The target is an endoflagellar protein from Clostridium.

Target sequence: MIQLTGMNRESFTLNAEHIEKIEQVPESLITLVNGKKYIVIETPDEIIKRVKKYKSDIITLGIQGEFRK

Starting nanobody, numbered sequentially along the chain: QVQLQESGGGLVQAGGSLRLSCAASGSTSSTAVYGWYRQAPGKEREFVAGINRRGRTNYADSVKGRFTISRDNDTVYLQMNSLKPEDTAVYYCAALVYDRYDPGGVYEYWGQGTQVTVSS

Here is the predicted structure of the unmutated complex.
């Protein structure tokens, strides 16, 4: 899950695994694989950075769990 | 519930200009973005230009410097200058309208499209 901000400054979380496409219109428009669309104030680069961070954190927790102890 | 009606399409010679209009009606107060998209035969629909409620804009690289999006209340315009044959497409007006039950969520409404043909 990644946290994003709607145009009314409302915070929400989105399943990063469901993102199909990101466009700029001029705000970022996210299309999910189920067809649902979200408009957010974060730039496409910021969204991509958060997706990368999320995936990195999951991998890190999994590695730590295997080598813990 | 937003209805969109495009007008202003037509045939123009390369180097010429056209101005497209899109009249939005219905429940337009929650519209976040108006945009123009285009679809050439055999190609996917592509973004051309968008404008938000504050008047900020963005353009596809292929039209930047030649096309200008603007709005006057719920009428949206696309001024197209220095037209090229590769600009030939059906141009669609779109509105992205907030879903009040889903933070950040939007519904997408489309016009019927207007044909723009640029001859050499």
């Amino acid at each position: 899950m990644i946290q994003l901000t709607g145009m009314n400054r409302e915070s929400f979380t989105l399943n990063a695994e469901h993102i199909e496409k990101i466009e700029q219109v001029p705000e970022s428009l996210i299309t999910l694989v189920n067809g649902k669309k979200y408009i957010v104030i974060e730039t496409p680069d910021e969204i991509i950075k958060r997706v990368k961070k999320y995936k990195s954190d999951i991998i890190t927790l999994g590695i730590q769990g295997e080598f813990r102890k | 519930q937003v209805q969109l009606q495009e007008s202003g399409g037509g045939l123009v010679q390369a180097g010429g200009s056209l101005r497209l209009s899109c009249a939005a009606s219905g429940s337009t107060s929650s519209t976040a973005v108006y945009g123009w998209y285009r679809q050439a035969p055999g190609k996917e629909r592509e973004f051309v230009a968008g404008i938000n409620r504050r008047g900020r804009t963005n353009y596809a690289d292929s039209v930047k410097g030649r096309f200008t999006i603007s709005r006057d209340n719920d009428t949206v315009y696309l001024q197209m200058n220095s037209l090229k044959p590769e600009d030939t497409a059906v141009y669609y007006c779109a509105a992205l309208v907030y879903d009040r039950y889903d933070p950040g969520g939007v519904y997408e409404y489309w016009g019927q499209g207007t044909q723009v043909t640029v001859s050499s």

Nothing was measured in a lab: every structure and every effect described here is a computational prediction.

The first mutant, Y98A/D99E in CDR3, left computed binding about where it was. Trimming Y98 to alanine removed its contact with the target's M7, while the longer acid at 99 reached the target's K36 and formed a salt bridge. The changes may have cancelled, or neither may have mattered much. The starting design remained the template, the best design so far, on which each new mutant was built.

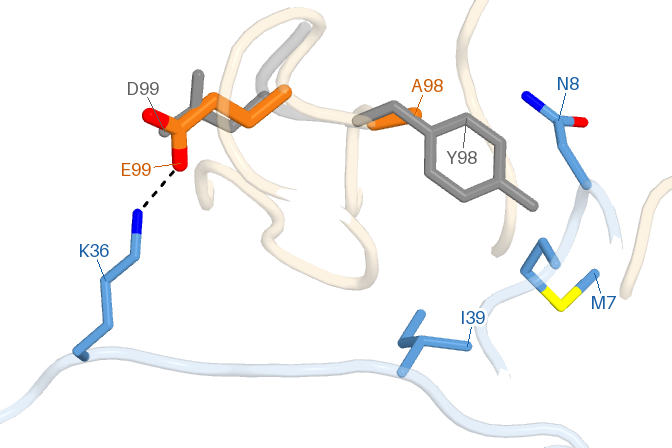
Y98A/D99E beside the target's M7 and K36, with old side chains in gray, new ones in orange and target residues in blue. Throughout, dashed lines are the polar contacts of just the one model drawn; a bond that most other predictions lack is treated as absent in the text.

With N52H/Y107F, the modelled interaction got weaker. N52, in CDR2, had rested against the target's loop residues P26 and E27 and hydrogen-bonded to E27. Histidine kept both contacts and added the target's M7, but lost the hydrogen bond. Position 107, in CDR3, had no steady contact as either residue, so the missing bond is the likelier cause.

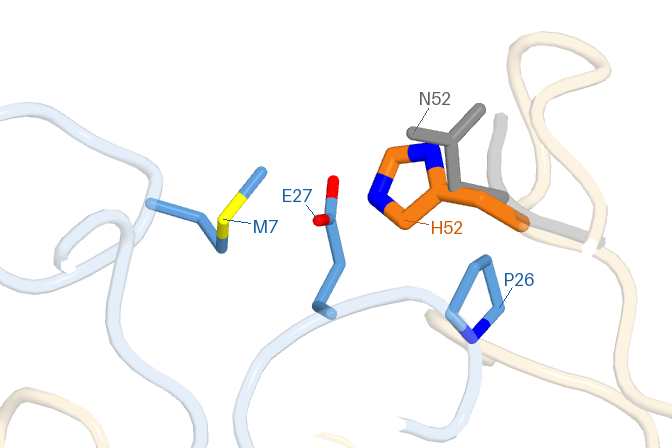
N52H near the target's M7, P26 and E27.

V33I, in CDR1, made no real difference to computed binding. Valine lay against the target's V25, and isoleucine's extra carbon extended that contact to P26. There seemed to be room for the larger side chain but little reward for it, so valine stayed.

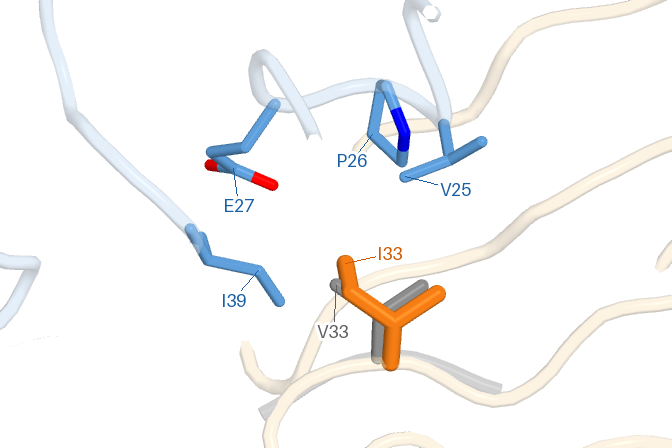
V33I beside the target's V25 and P26.

N52F/P103K was far less likely to bind, by the model, which could no longer place the nanobody with confidence. In the template, N52 bonded to the target's E27, and P103 in CDR3 sat against the target's E10 and F12. Phenylalanine cannot make that hydrogen bond, and lysine lacks the ring with which proline stiffens a loop. Either swap could have done the damage.

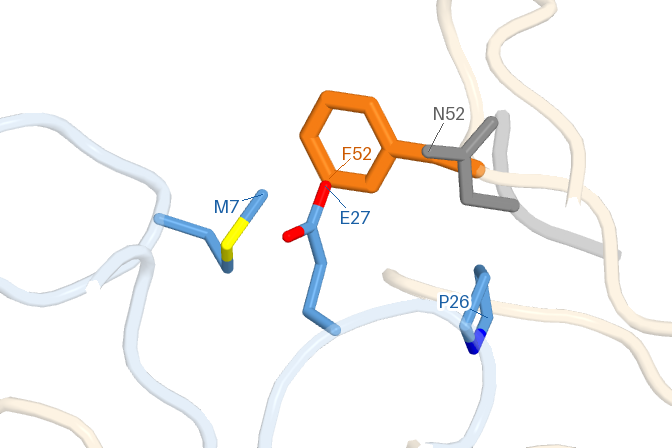
N52F with the target's M7, P26 and E27.

The modelled interaction held steady with N58E in CDR2. Asparagine had touched the target's P26 and hydrogen-bonded to the backbone of Q24. Glutamate gave up the bond and lay along Q24, V25 and P26, suggesting that broader contact could stand in for it. The swap was not kept.

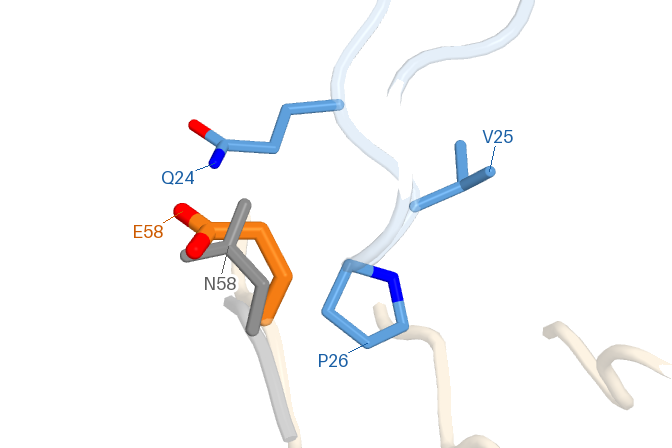
N58E alongside the target's Q24, V25 and P26.

Computed binding went down for N52L/L96H. No reliable arrangement of the complex emerged, so only the old contacts offer clues. Leucine at 52 could not hydrogen-bond to the target's E27. In CDR3, L96 had nestled against the target's L29 and I39, a greasy surface that probably suits a polar histidine less well.

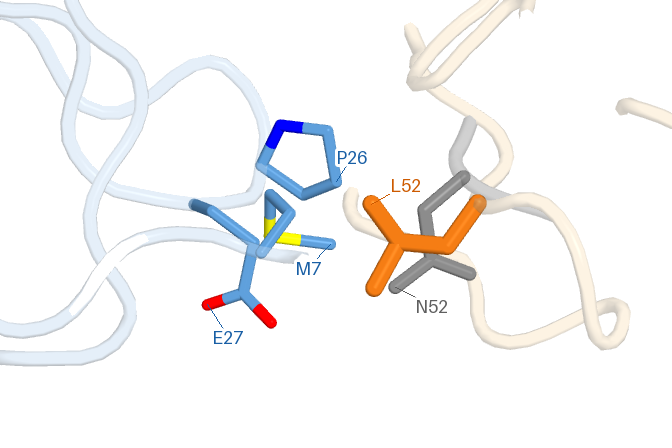
N52L near the target's M7, P26 and E27.

G104L/Y107E, both in CDR3, weakened the modelled interaction. G104 had made a backbone-to-backbone hydrogen bond with I39, in a strand of the target. Leucine touched the target's F12 and Y38, but that bond was gone. Position 107 again made no steady contact.

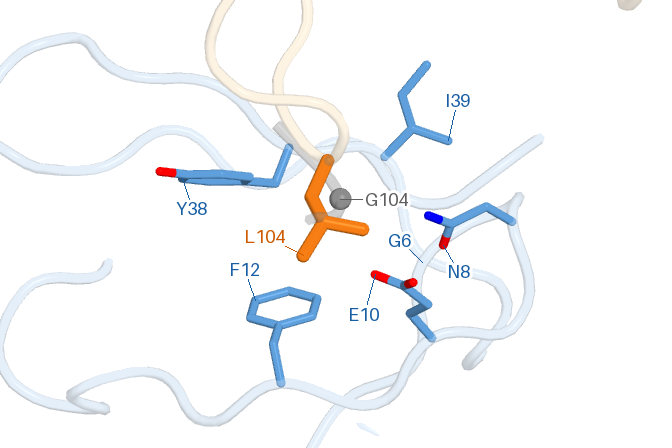
G104L among the target's F12, Y38 and I39.

G104L alone also lowered computed binding, showing that it did not need Y107E to do harm. The leucine met the target's G6, F12 and Y38, yet the backbone bond to I39 disappeared again, as did the hydrogen bond and contact between the binder's D102 and the target's Y38. Glycine, having no side chain, probably lets the loop lie close enough to pair with the strand.

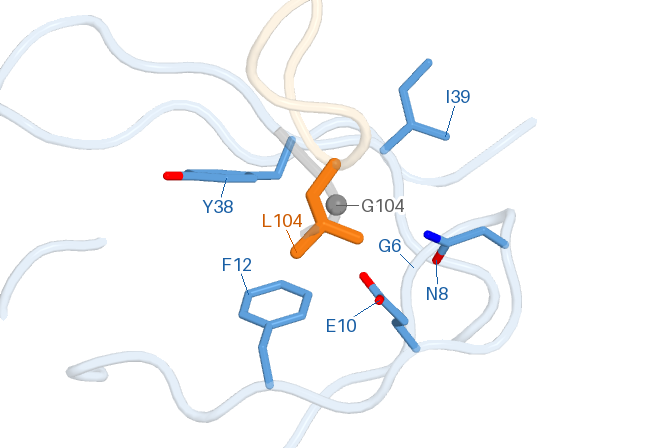
G104L with the target's G6, F12, Y38 and I39.

For V33K/I51V, computed binding fell steeply, and the model found no convincing way to dock the nanobody. V33 had rested on the target's V25, while I51 in CDR2 only grazed V25 and P26. Putting a charge against that nonpolar spot is the more obvious suspect, although the swaps were not tested separately.

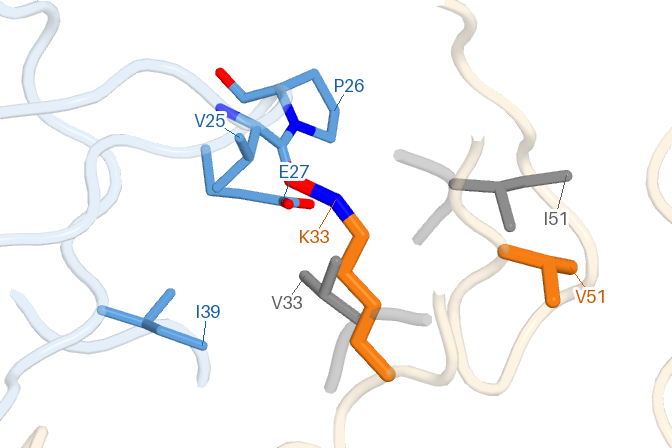
V33K/I51V near the target's V25, P26 and E27.

T57Q/L96E was much less likely to bind, by the model, and its placement was also uncertain. T57, in CDR2, had hardly reached the target's P26, whereas L96 had covered the target's L29 and I39. Burying a carboxylate against hydrocarbon costs it its surrounding water and gives little back, which may explain the drop.

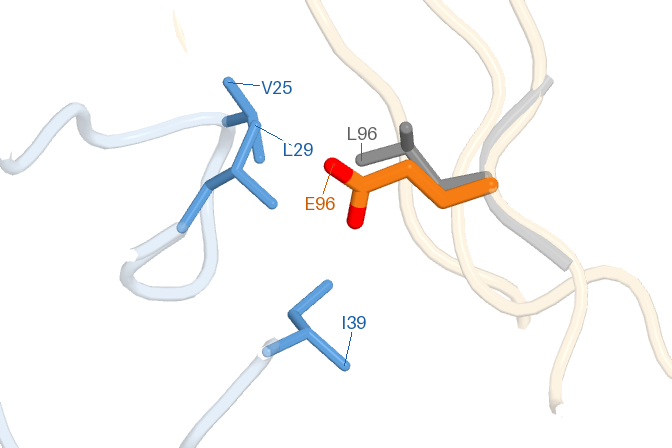
L96E laid onto the template's pose, with the target's V25, L29 and I39.

G105R, in CDR3, made the modelled interaction stronger. Glycine had only brushed the target's K37 and Y38. Arginine lay against K36 and Y38, and the binder's V33 picked up a contact with the target's E27. The gain came despite arginine's positive charge sitting near that of K36, so the added contact from its long side chain plausibly outweighed any repulsion. This mutant became the template.

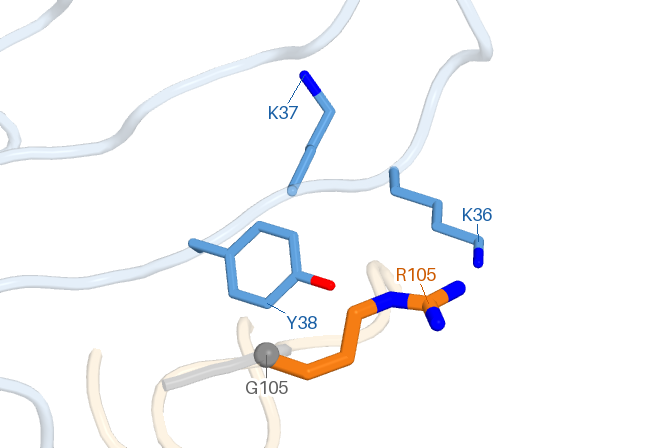
G105R beside the target's K36, K37 and Y38.

Computed binding was essentially unchanged by R56S/D102N. Position 56, in CDR2, skimmed the target's P26 as either residue. Asparagine at 102 lost the aspartate's hydrogen bond and contact with the target's Y38, while the binder's R105 no longer held its charge close to the target's K36. The bond may have been worth little, or eased repulsion may have offset its loss. Neither swap was kept.

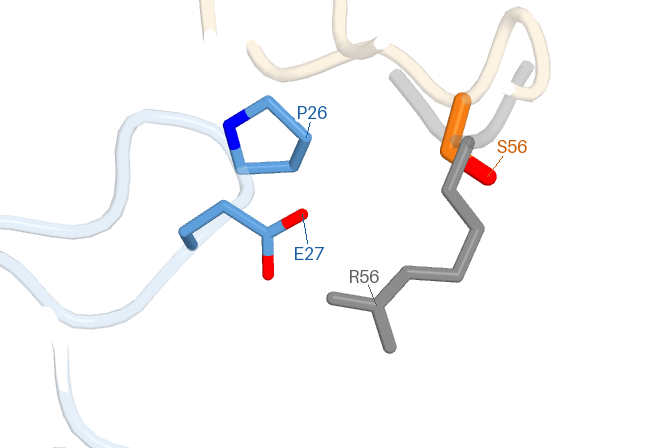
R56S near the target's P26 and E27.

N58K/E108Q was more likely to bind, by the model. Lysine at 58 traded the hydrogen bond to the target's Q24 backbone for contact along Q24, V25 and P26. In CDR3, glutamine at 108 still touched the target's K37 but gave up the salt bridge, and the binder's V106 gained a contact with the target's Y38. Glutamate at 58 had made the same contacts as lysine without benefit, so those contacts alone do not explain the gain. Both swaps joined the template, with the credit undivided.

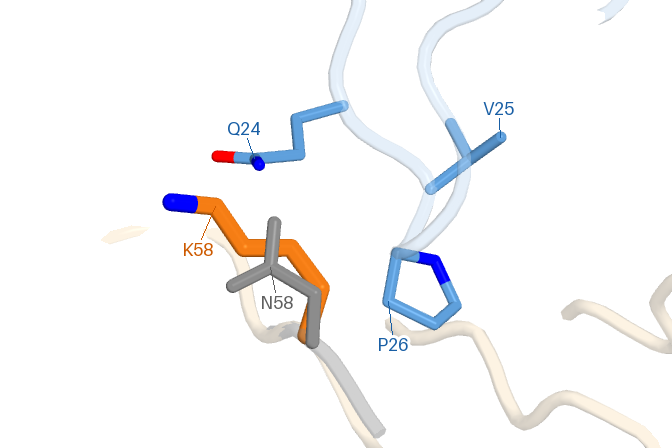
N58K along the target's Q24, V25 and P26.

The modelled interaction became much weaker with R105F/Q108W. Phenylalanine kept arginine's contacts with the target's K36 and Y38 without the like charge, and tryptophan at 108 touched the target's L29 as well as K37. These contacts do not account for the loss, though two bulky, rigid rings may have been hard for the loop to accommodate.

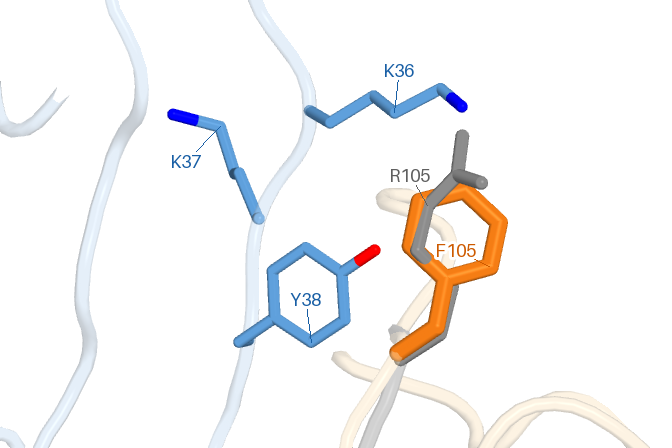
R105F against the target's K36, K37 and Y38.

G50A/R105E sent computed binding sharply down. Glutamate at 105 might have been expected to pair with the target's K36, but it lost that contact and kept only Y38. Alanine at 50, in CDR2, pressed on the target's V25, which glycine had merely grazed. The binder's V33 and N52 lost contact with the target's E27, and its K58 with V25, although its Q108 gained a hydrogen bond to K37. The new methyl may have nudged the target's loop away, but either swap could be responsible.

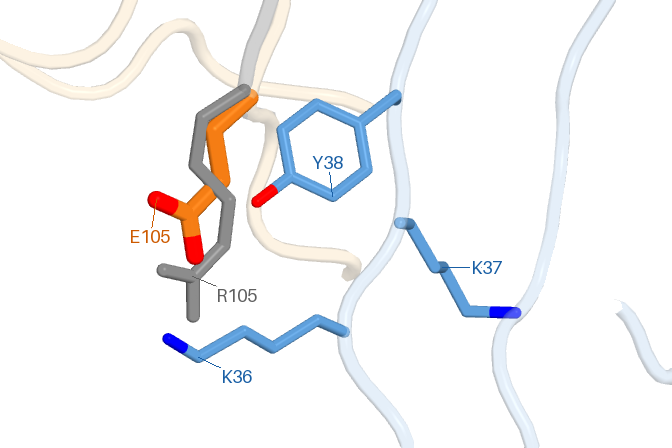
R105E near the target's K36, K37 and Y38.

R105G/Q108A was less likely to bind, by the model. Back at glycine, position 105 only skirted the target's K36, K37 and Y38, while alanine at 108 still touched K37. The binder's D102 gained a salt bridge to K36 and contact with Y38, but its P103 lost the target's E10 and its V106 lost Y38. The result fits the earlier gain from a side chain at 105, though Q108A may have contributed.

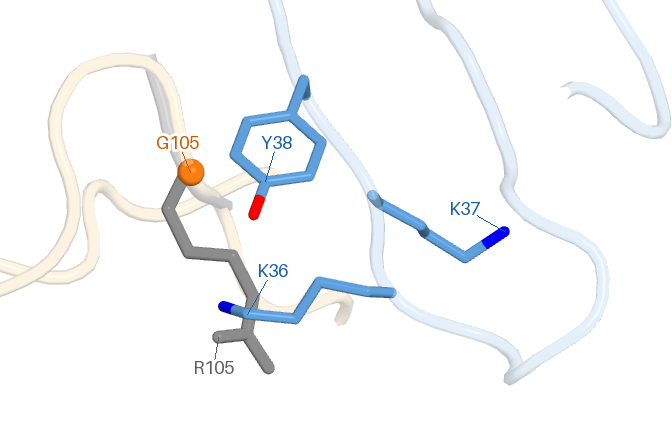
R105G with the target's K36, K37 and Y38.

With N52Y/K58L, computed binding dropped a long way, and the model settled on no trustworthy complex. The template's N52 had bonded to the target's E27, and its K58 had run along the target's Q24 to P26. Tyrosine is probably too long to reproduce asparagine's bond, but leucine at 58 cannot be cleared of blame.

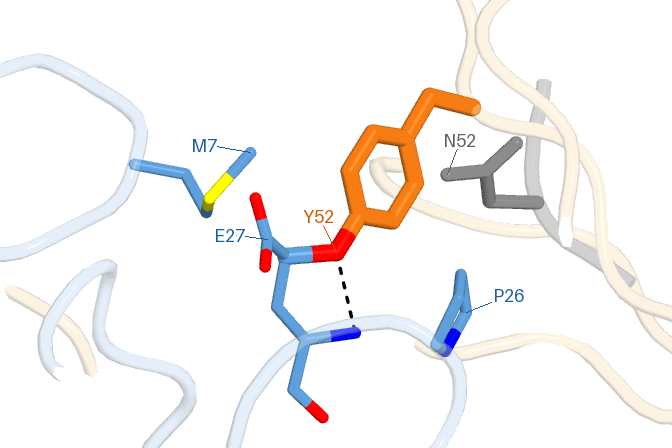
N52Y beside the target's M7, P26 and E27.

Y98L/D102E raised computed binding. Leucine retained tyrosine's contact with the target's M7, a natural pairing of nonpolar side chains. Glutamate kept the hydrogen bond to the target's Y38 and, being a carbon longer, also lay against that residue. The binder's P103 gained contact with the target's F12, while its V33 lost E27 and its L96 lost I39. A better seating of CDR3 is a plausible reason, though neither swap was isolated. Both were carried into the template.

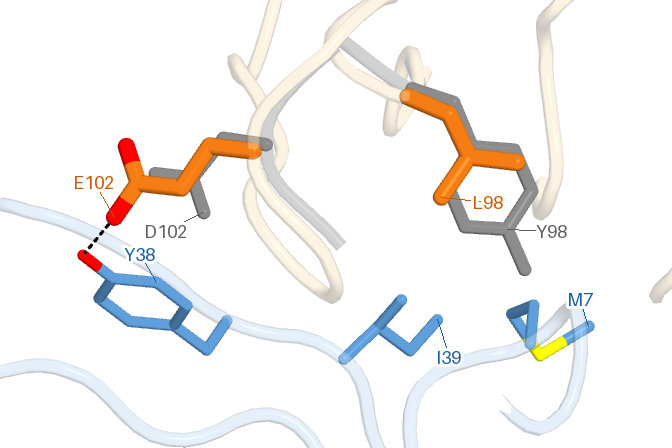
Y98L/D102E with the target's M7, Y38 and I39.

T31V/R105L left the modelled interaction about as strong as before. Position 31, in CDR1, had no steady contact either way. Leucine at 105 touched the target's K36 and Y38, as arginine had, suggesting that contact matters more there than positive charge. The template was retained.

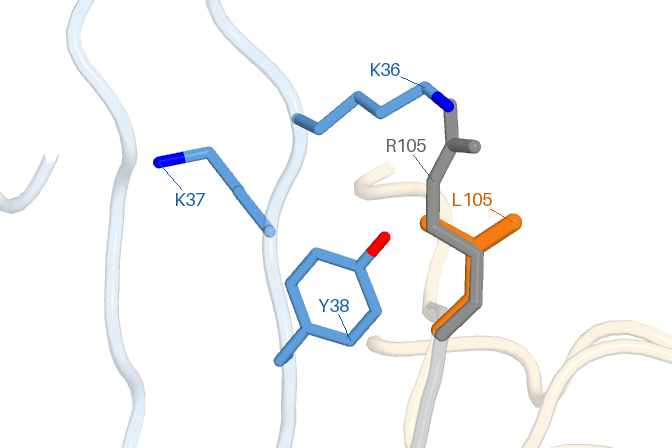
R105L against the target's K36, K37 and Y38.

The best design overall carried N58K/Y98L/D102E/G105R/E108Q. By the model, it was far more likely to bind than the starting nanobody, and its interface was predicted with confidence.

Final sequence: QVQLQESGGGLVQAGGSLRLSCAASGSTSSTAVYGWYRQAPGKEREFVAGINRRGRTKYADSVKGRFTISRDNDTVYLQMNSLKPEDTAVYYCAALVLDRYEPGRVYQYWGQGTQVTVSS

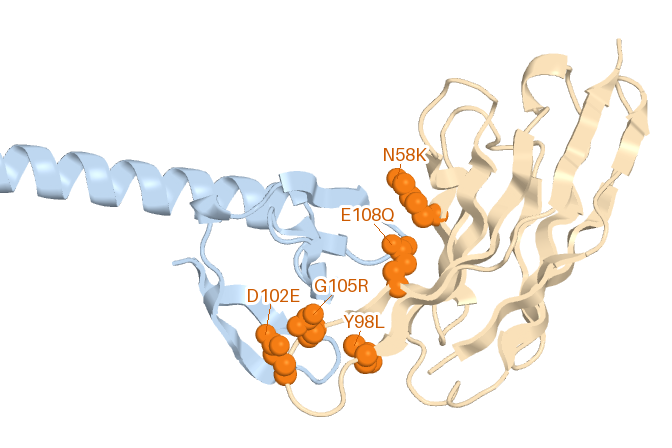
The final complex, with the target in pale blue, the binder in pale orange and side chains that differ from the start as orange spheres.

The predictions favor a binder whose CDR3 pairs with the target's K37 to I39 strand through the backbones of G104 and V106. Glycine suits 104, and an arginine or leucine at 105 can cover the target's K36 and Y38. Around these, the best design placed the binder's E102 against Y38, P103 against E10 and F12, and Q108 against K37, where a salt bridge proved dispensable. Nonpolar side chains appear to suit the target's L29 and M7, met by leucines at 96 and 98.

At the target's Q24 to E27 stretch, the predictions favor keeping N52 for its hydrogen bond to E27, with framework F47 against V25, a long side chain such as lysine at 58, and valine or isoleucine at 33. The clearest thing to avoid is leucine at 104. The other warnings come only from paired swaps: replacing N52 or P103, polar or charged residues at 96, lysine at 33, alanine at 50, glutamate at 105, and aromatic rings at both 105 and 108.